Side-chain substitutions in a minibinder against a peptidase S24/S26 domain protein

Target, a peptidase S24/S26A/S26B/S26C domain-containing protein from Eubacteriales: MHKASVRLEQLMPIILEQIKAGESVQFTPQGTSMRPTIYGGRDQVVLSALPEKLRKYDLPLYRRDNGQYVLHRILKVGESYTCIGDNQYEYEEGVRQDQMLALAKGFIRKGKYHSVDSVSYKCYCRFWHYTRFLRHFWYWLCGGIKRRTAKLFGKGK

Starting binder, 88 residues: DDEEIEEDAERFINEFIRYLLRRMSISSDDDDDDDDDDDQVVELEVDDLRTALRILRIFQRRLANSDNEKLQRRIERIIRFVERVLRQ

A model of the two together, with the target as the first chain:
Amino acid sequence: MHKASVRLEQLMPIILEQIKAGESVQFTPQGTSMRPTIYGGRDQVVLSALPEKLRKYDLPLYRRDNGQYVLHRILKVGESYTCIGDNQYEYEEGVRQDQMLALAKGFIRKGKYHSVDSVSYKCYCRFWHYTRFLRHFWYWLCGGIKRRTAKLFGKGK
Amino acid sequence: DDEEIEEDAERFINEFIRYLLRRMSISSDDDDDDDDDDDQVVELEVDDLRTALRILRIFQRRLANSDNEKLQRRIERIIRFVERVLRQ
């Protein structure tokens, strides 16, 4: 069985053309950066066209200057955006408007659709953001143990 | 007729896009792994691409005289994408 490898940058224009035509697209993201909101490999995200204005707590798809495509949450809006994964603690500043490609309008968990416009989702996003400090502190406390464990298993590569 | 063919083409394009989306990976900033910070890559089945190309070319020919220029251009762009992938 032959496989062809394609860079995501070659594929993305086709996906974005679908979105610009007014269709929503649905995909399964990978990774852990948006936990517990989105579990990679399991949950699906529904992308739609960019609105005229992106707001705090929006979940855009954007492309970094290094070519990576990322789905992270906006936490600050100014001349540029500050973004971060829901499971991350290091902010990404300086994300420009011209890097924004699409906006998540909902996601699917266990077969159920969850709109980003619902009040419960909006409350969840604020709760999750404002408790980030506590989760970061807990992560910091556990970090010594995890770093020692990672040294035993990870650096031996 | 043209309307039925256009609907079938749009349905096929949507299914092909779903196929691509199933293979797509979006970067998350996981902990360090063995991979470099290289381009995100999608693996596609060559046989699936050849089948899709054959079907897309049929739609392109059937819709050559259609007044739906947007659909014609979408089909052409997808054909060019698939051709480029198969050529590498």

The site comprised the target's N-terminal strand (Lys3 to Arg7), the helix following it, and a surface formed by Phe27, Leu61, Tyr69 and Val70. The binder paired its own strand with the target's, set its first and third helices against the target helix, and laid a long loop over the remaining surface. All structures and outcomes described here were computed, not measured. Each variant was made from the reference, the best binder up to that point, and was discarded unless it improved on it.

1. With Q40K, R77Y and V85Y, the binder was predicted to bind far less tightly. In the reference, Gln40 hydrogen-bonded to the backbone of target Leu8 and Tyr69, Arg77 formed a salt bridge with target Glu17, and Val85 rested on target Val6. The variant could not be placed reliably on the target, so the loss could not be traced to any one substitution.

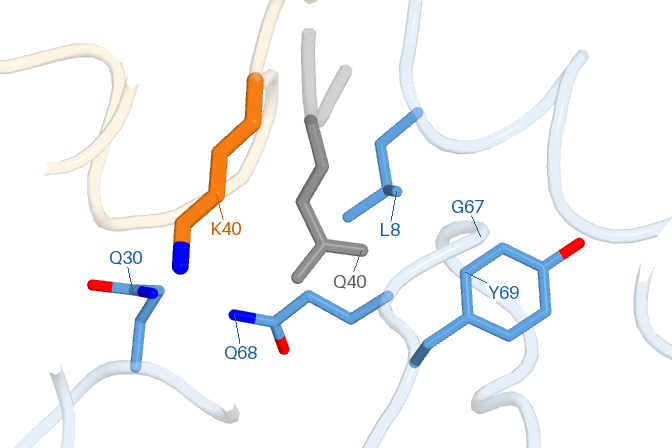
Q40K near target Leu8, Gln68 and Tyr69, with the old side chain gray, the new one orange and target residues blue. Here and below, any dashes link polar atoms that lie close in one sampled model; only those that persist from model to model count as bonds in the text.

2. L21S, I26V and L44F left predicted affinity about as it was. In the first helix, Ser21 exchanged leucine's packing against target Ile15, Val25 and Phe27 for a hydrogen bond to the Gln26 backbone, while binder Ile17 reached target Val25. In the loop, Val26 kept target Phe27 and Leu61 but traded Tyr69 and Val70 for Leu71. Phe44 reproduced leucine's strand contacts. Gains and losses may have balanced.

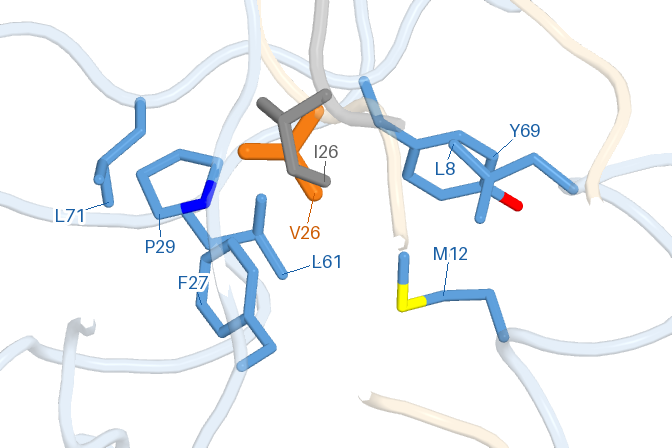
I26V among target Phe27, Leu61, Tyr69 and Leu71.

3. Against the reference, R77K and F81A were predicted to give a poorer binder. Lys77 preserved the salt bridge to target Glu17. Nearby in the third helix, Phe81 had covered target Val6, Gln10, Leu11 and Ile14, whereas alanine reached only Ile14. Uncovering this largely nonpolar patch was the likelier cause, although binder Glu45 also lost its salt bridge to target Lys3.

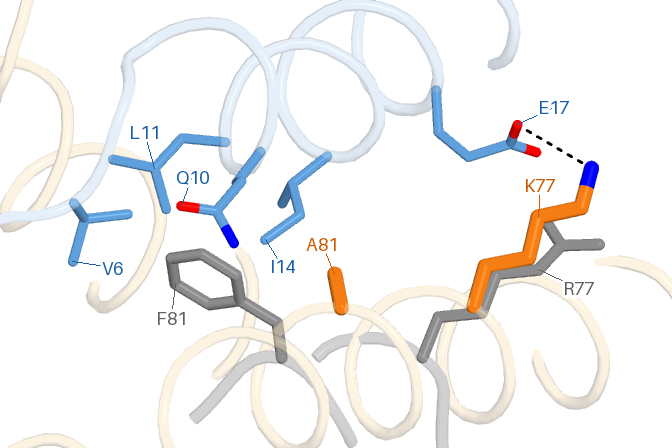
F81A and R77K beside target Val6, Gln10, Leu11, Ile14 and Glu17.

4. When L21S and Q40I were applied, binding was expected to weaken. Ser21 again bonded to the target Gln26 backbone and lost Ile15 and Val25. Ile40 held on to target Leu8 but, lacking a polar side chain, gave up the hydrogen bond to Tyr69, along with packing on Gln68 and Tyr69. The two losses may have added together.

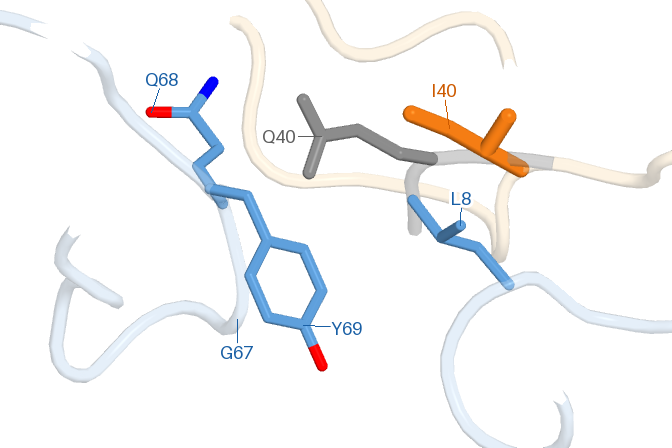
Q40I near target Leu8, Gln68 and Tyr69.

5. With I26V and D34L, the modelled binder held the target about as tightly as before. The smaller Val26 still touched target Phe27, Tyr69 and Val70, though no longer Leu61. Loop position 34 made no lasting contact as either aspartate or leucine, consistent with the small effect.

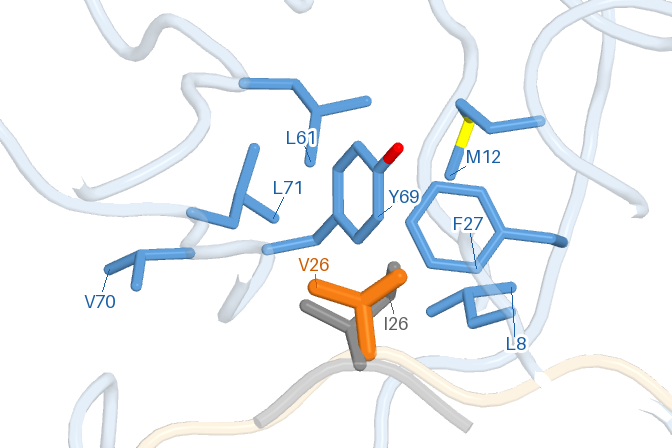
I26V beside target Phe27, Leu61, Tyr69 and Val70.

6. N14T, I17A and S25D weakened predicted affinity. Thr14 retained the hydrogen bond to target Gln18, and Asp25 settled against target Gln30. Ile17 had only grazed target Ile14, Ile15 and Gln18, and alanine grazed only Ile15. New contacts also appeared elsewhere, so the interface offered no clear explanation.

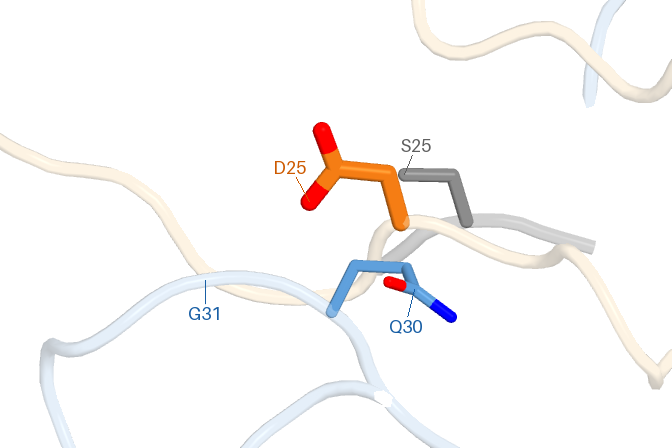
S25D near target Gln30 and Gly31.

7. Compared with the reference, S25N, I26F and E43Q were predicted to make a better binder. Phe26 kept isoleucine's partners, extended to target Leu8 and Leu71, and formed a backbone hydrogen bond with Gln30. The larger ring plausibly filled this hydrophobic pocket more completely. However, Gln43 also gained a hydrogen bond to target Ser5, so the credit could not be assigned. Asn25 only brushed target Gln30. This variant became the reference.

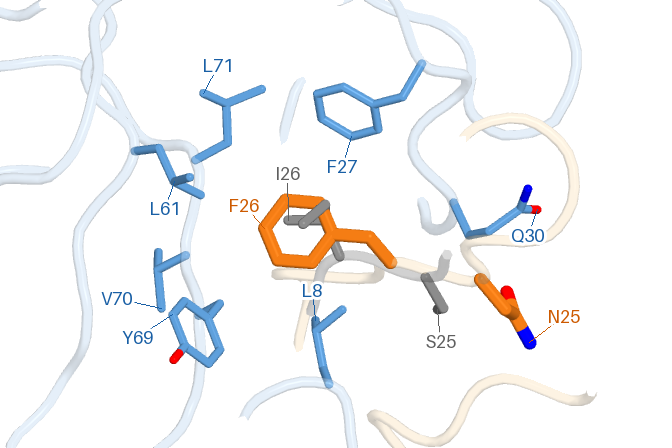
I26F and S25N with target Leu8, Phe27, Gln30, Leu61, Tyr69, Val70 and Leu71.

8. On introducing S27A and L44Y, the computed association weakened. Ala27 loosened the loop's packing against target Gln30. Tyr44, like leucine, paired with the target Ala4 backbone and lay on Val6. Because phenylalanine had been tolerated there in variant 2, bulk alone was an unlikely cause; the added hydroxyl or the loss of Ser27 may have mattered.

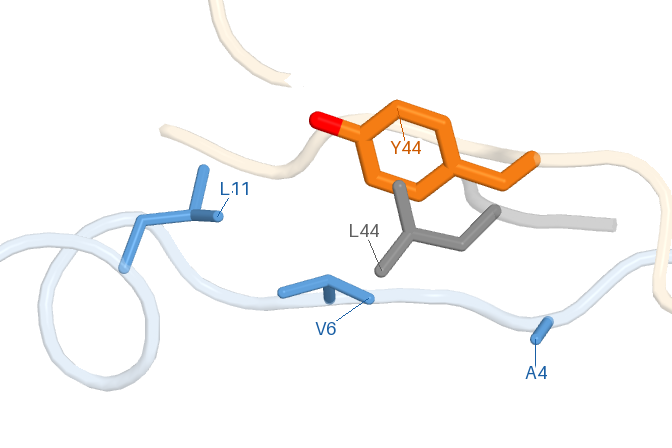
L44Y near target Ala4, Val6 and Leu11.

9. With S27N and S28T, the binder was predicted to bind about as tightly. Asn27 lost serine's close fit against target Gln30. Thr28 kept the backbone bond to target His72, added hydrogen bonds to Gln30 and Ser33, and touched Leu71. These additions brought no net benefit, perhaps because polar groups must shed water to form such bonds.

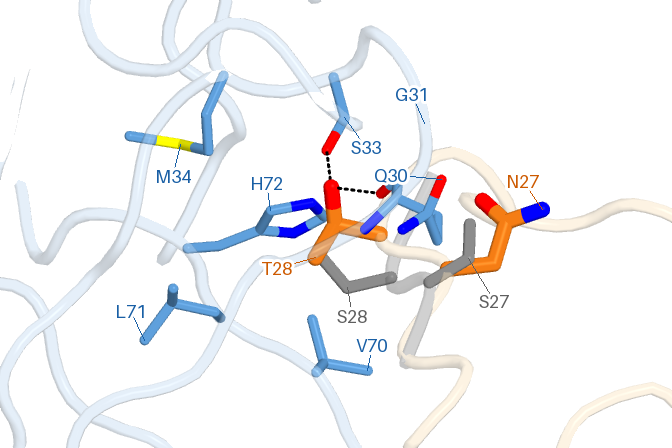
S28T and S27N near target Gln30, Ser33, Leu71 and His72.

10. V42A, E45R and F81L sharply reduced predicted affinity. Ala42 kept its strand pairing with target Val6 but lost Leu11, and Leu81 retreated from both residues. Binder Met24 also left target Leu11. Arg45 lay against target Lys3, bringing like charges together. Either the thinner hydrophobic cover or repulsion could have contributed.

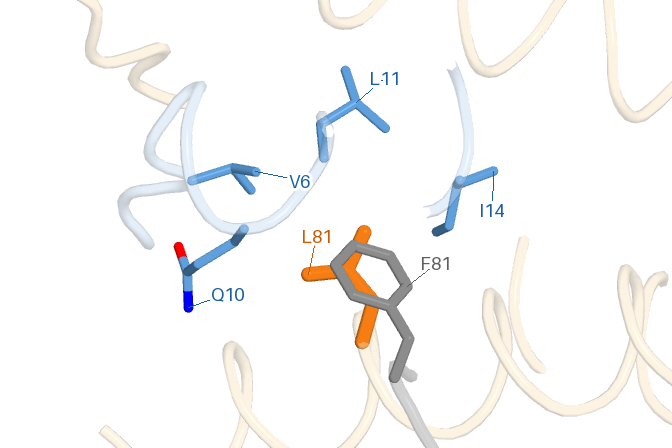
F81L beside target Val6, Gln10, Leu11 and Ile14.

11. Relative to the reference, S28N, Q40R and E45Q were predicted to leave the binder essentially unchanged. Arg40 forfeited glutamine's hydrogen bonds and merely skimmed target Leu8. Asn28 traded its bond to target His72 for bonds to Gln30, Ser33 and Leu71, and Gln45 rested on target Lys3. Binder Asp30 gained a salt bridge with target Arg64, so the loop may have compensated for position 40.

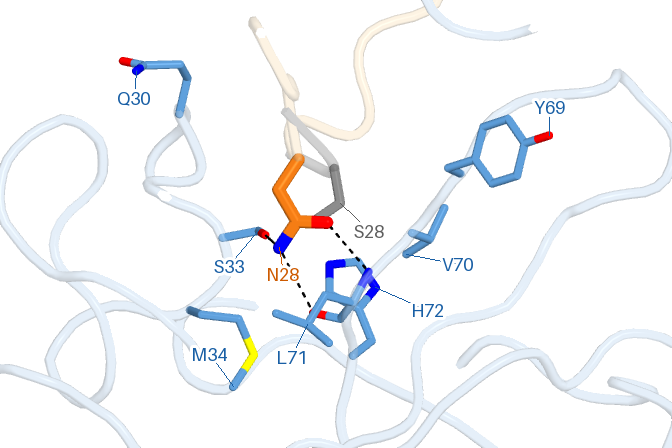
S28N near target Gln30, Ser33, Leu71 and His72.

12. When V42A and R77H were applied, binding was expected to strengthen. Ala42 again kept the backbone bond to target Val6 while losing Leu11. His77 replaced the salt bridge to target Glu17 with a hydrogen bond, and binder Asn14 and Arg74 reached target Glu23 and Ala21, respectively. Some hydrophobic packing was lost, so the contacts did not readily explain the gain. V42A alone, however, seemed unlikely to have caused the drop in variant 10. Both substitutions were carried forward.

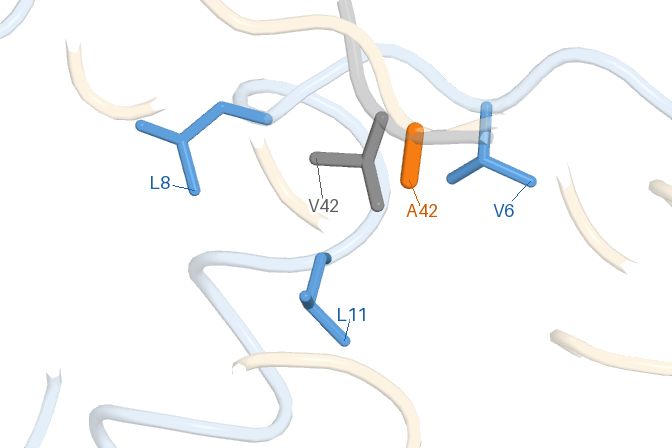
V42A beside target Val6, Leu8 and Leu11.

13. With D34L and L44V, the binder was predicted to bind more tightly. Val44 kept the backbone bond to target Ala4 and shifted its packing from Val6 to Ala4. Position 34 still had no lasting contact, while binder Leu21 and Phe26 picked up target Leu11 and Val70, respectively. Valine's preference for strands may have helped, though an indirect effect of Leu34 was not excluded. This variant became the reference.

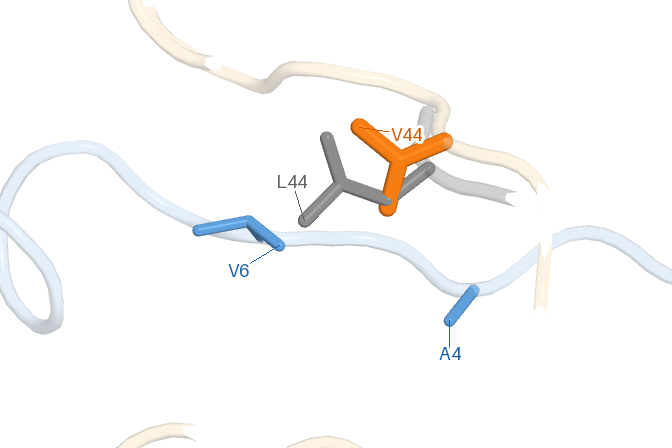
L44V near target Ala4 and Val6.

14. E10Q and A42V lowered predicted affinity. Gln10, in the binder's first helix, removed a like-charge approach to target Glu23, normally a favorable change. Val42 kept the bond to target Val6 without regaining Leu11, and binder Phe26 lost its backbone bond to target Gln30. Together with variant 12, this suggested that alanine suited position 42, although neither variant isolated it.

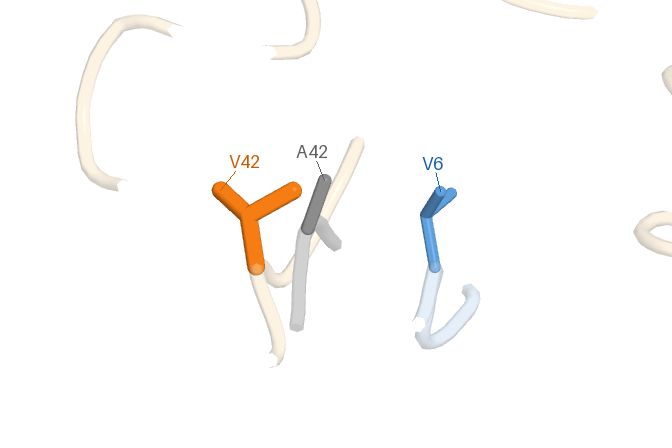
A42V beside target Val6.

15. Against the reference, D29N and L49P were predicted to give a much poorer binder. Asp29 had hydrogen-bonded to the backbone of target Thr32 and Ser33, an arrangement well suited to a carboxylate, and Asn29 made only glancing contacts. Pro49, which touched target His2 where leucine had skimmed Ala4, may have distorted the binder's second helix. The binder shifted on the target, and either substitution could have been responsible.

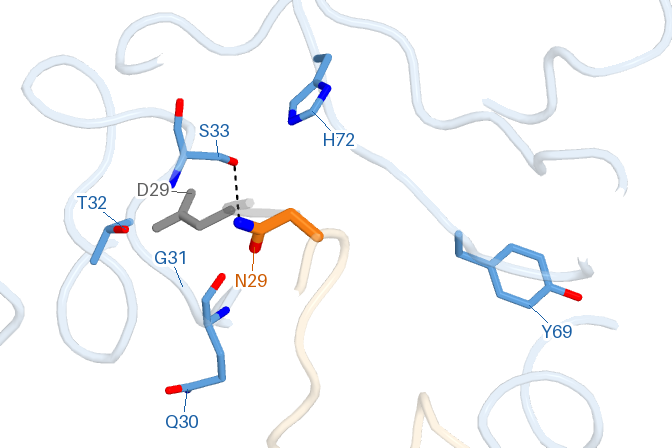
D29N near target Gly31, Thr32 and Ser33, with the old binder laid onto the new pose.

16. When S28T, Q40N and F81M were introduced, modelled binding persisted about unchanged. Thr28 exchanged its hydrogen bonds to target Leu71 and His72 for bonds to Gln30. The shorter Asn40 kept target Leu8 but lost Gln68 and Tyr69. Met81 lost target Val6 and Leu11, just as leucine had, so losing these contacts was not always costly. The reference was retained.

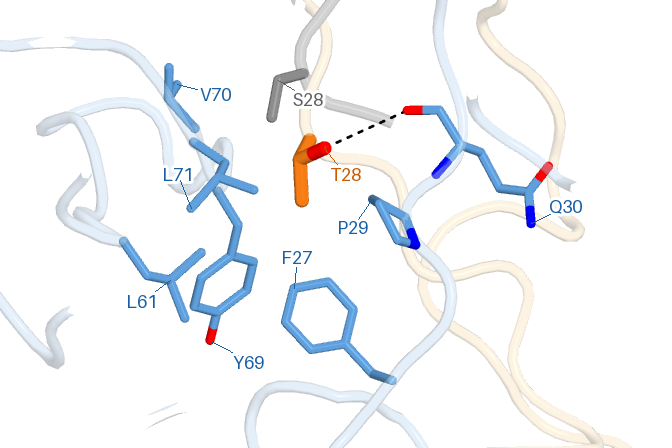
S28T near target Phe27, Gln30, Val70 and Leu71.

The best design was variant 13, which carried S25N, I26F, D34L, V42A, E43Q, L44V and R77H. It had a confidently modelled interface and was predicted to bind far better than the starting binder.

Final sequence: DDEEIEEDAERFINEFIRYLLRRMNFSSDDDDDLDDDDDQVAQVEVDDLRTALRILRIFQRRLANSDNEKLQRRIEHIIRFVERVLRQ

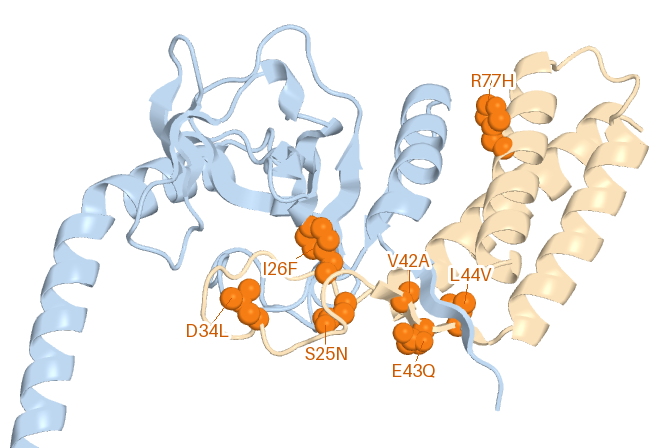
The final complex, with the target pale blue, the binder pale orange and the side chains that differ from the start as orange spheres.

Although substitutions were always tested in groups, the predictions favored a recognizable arrangement. Binder position 26 suited an aromatic ring in the pocket around target Phe27, Leu61 and Tyr69. The strand paired through its backbone with target Ala4 and Val6, and did best with compact Ala42 and Val44 flanking a polar Gln43. Against the target helix, the favored residues were hydrophobic Leu21, a large nonpolar side chain at 81 (phenylalanine, or possibly methionine), and His77 bonded to target Glu17. Asp29 and Gln40 tied the loop to the target backbone, although position 40 sometimes tolerated replacement and position 28 accepted several small polar residues.

The predictions argued against combinations that cut position 81 to alanine or leucine, placed arginine at 45 beside target Lys3, put tyrosines at 77 and 85 alongside Lys40, or removed the Asp29 carboxylate while introducing proline into the second helix.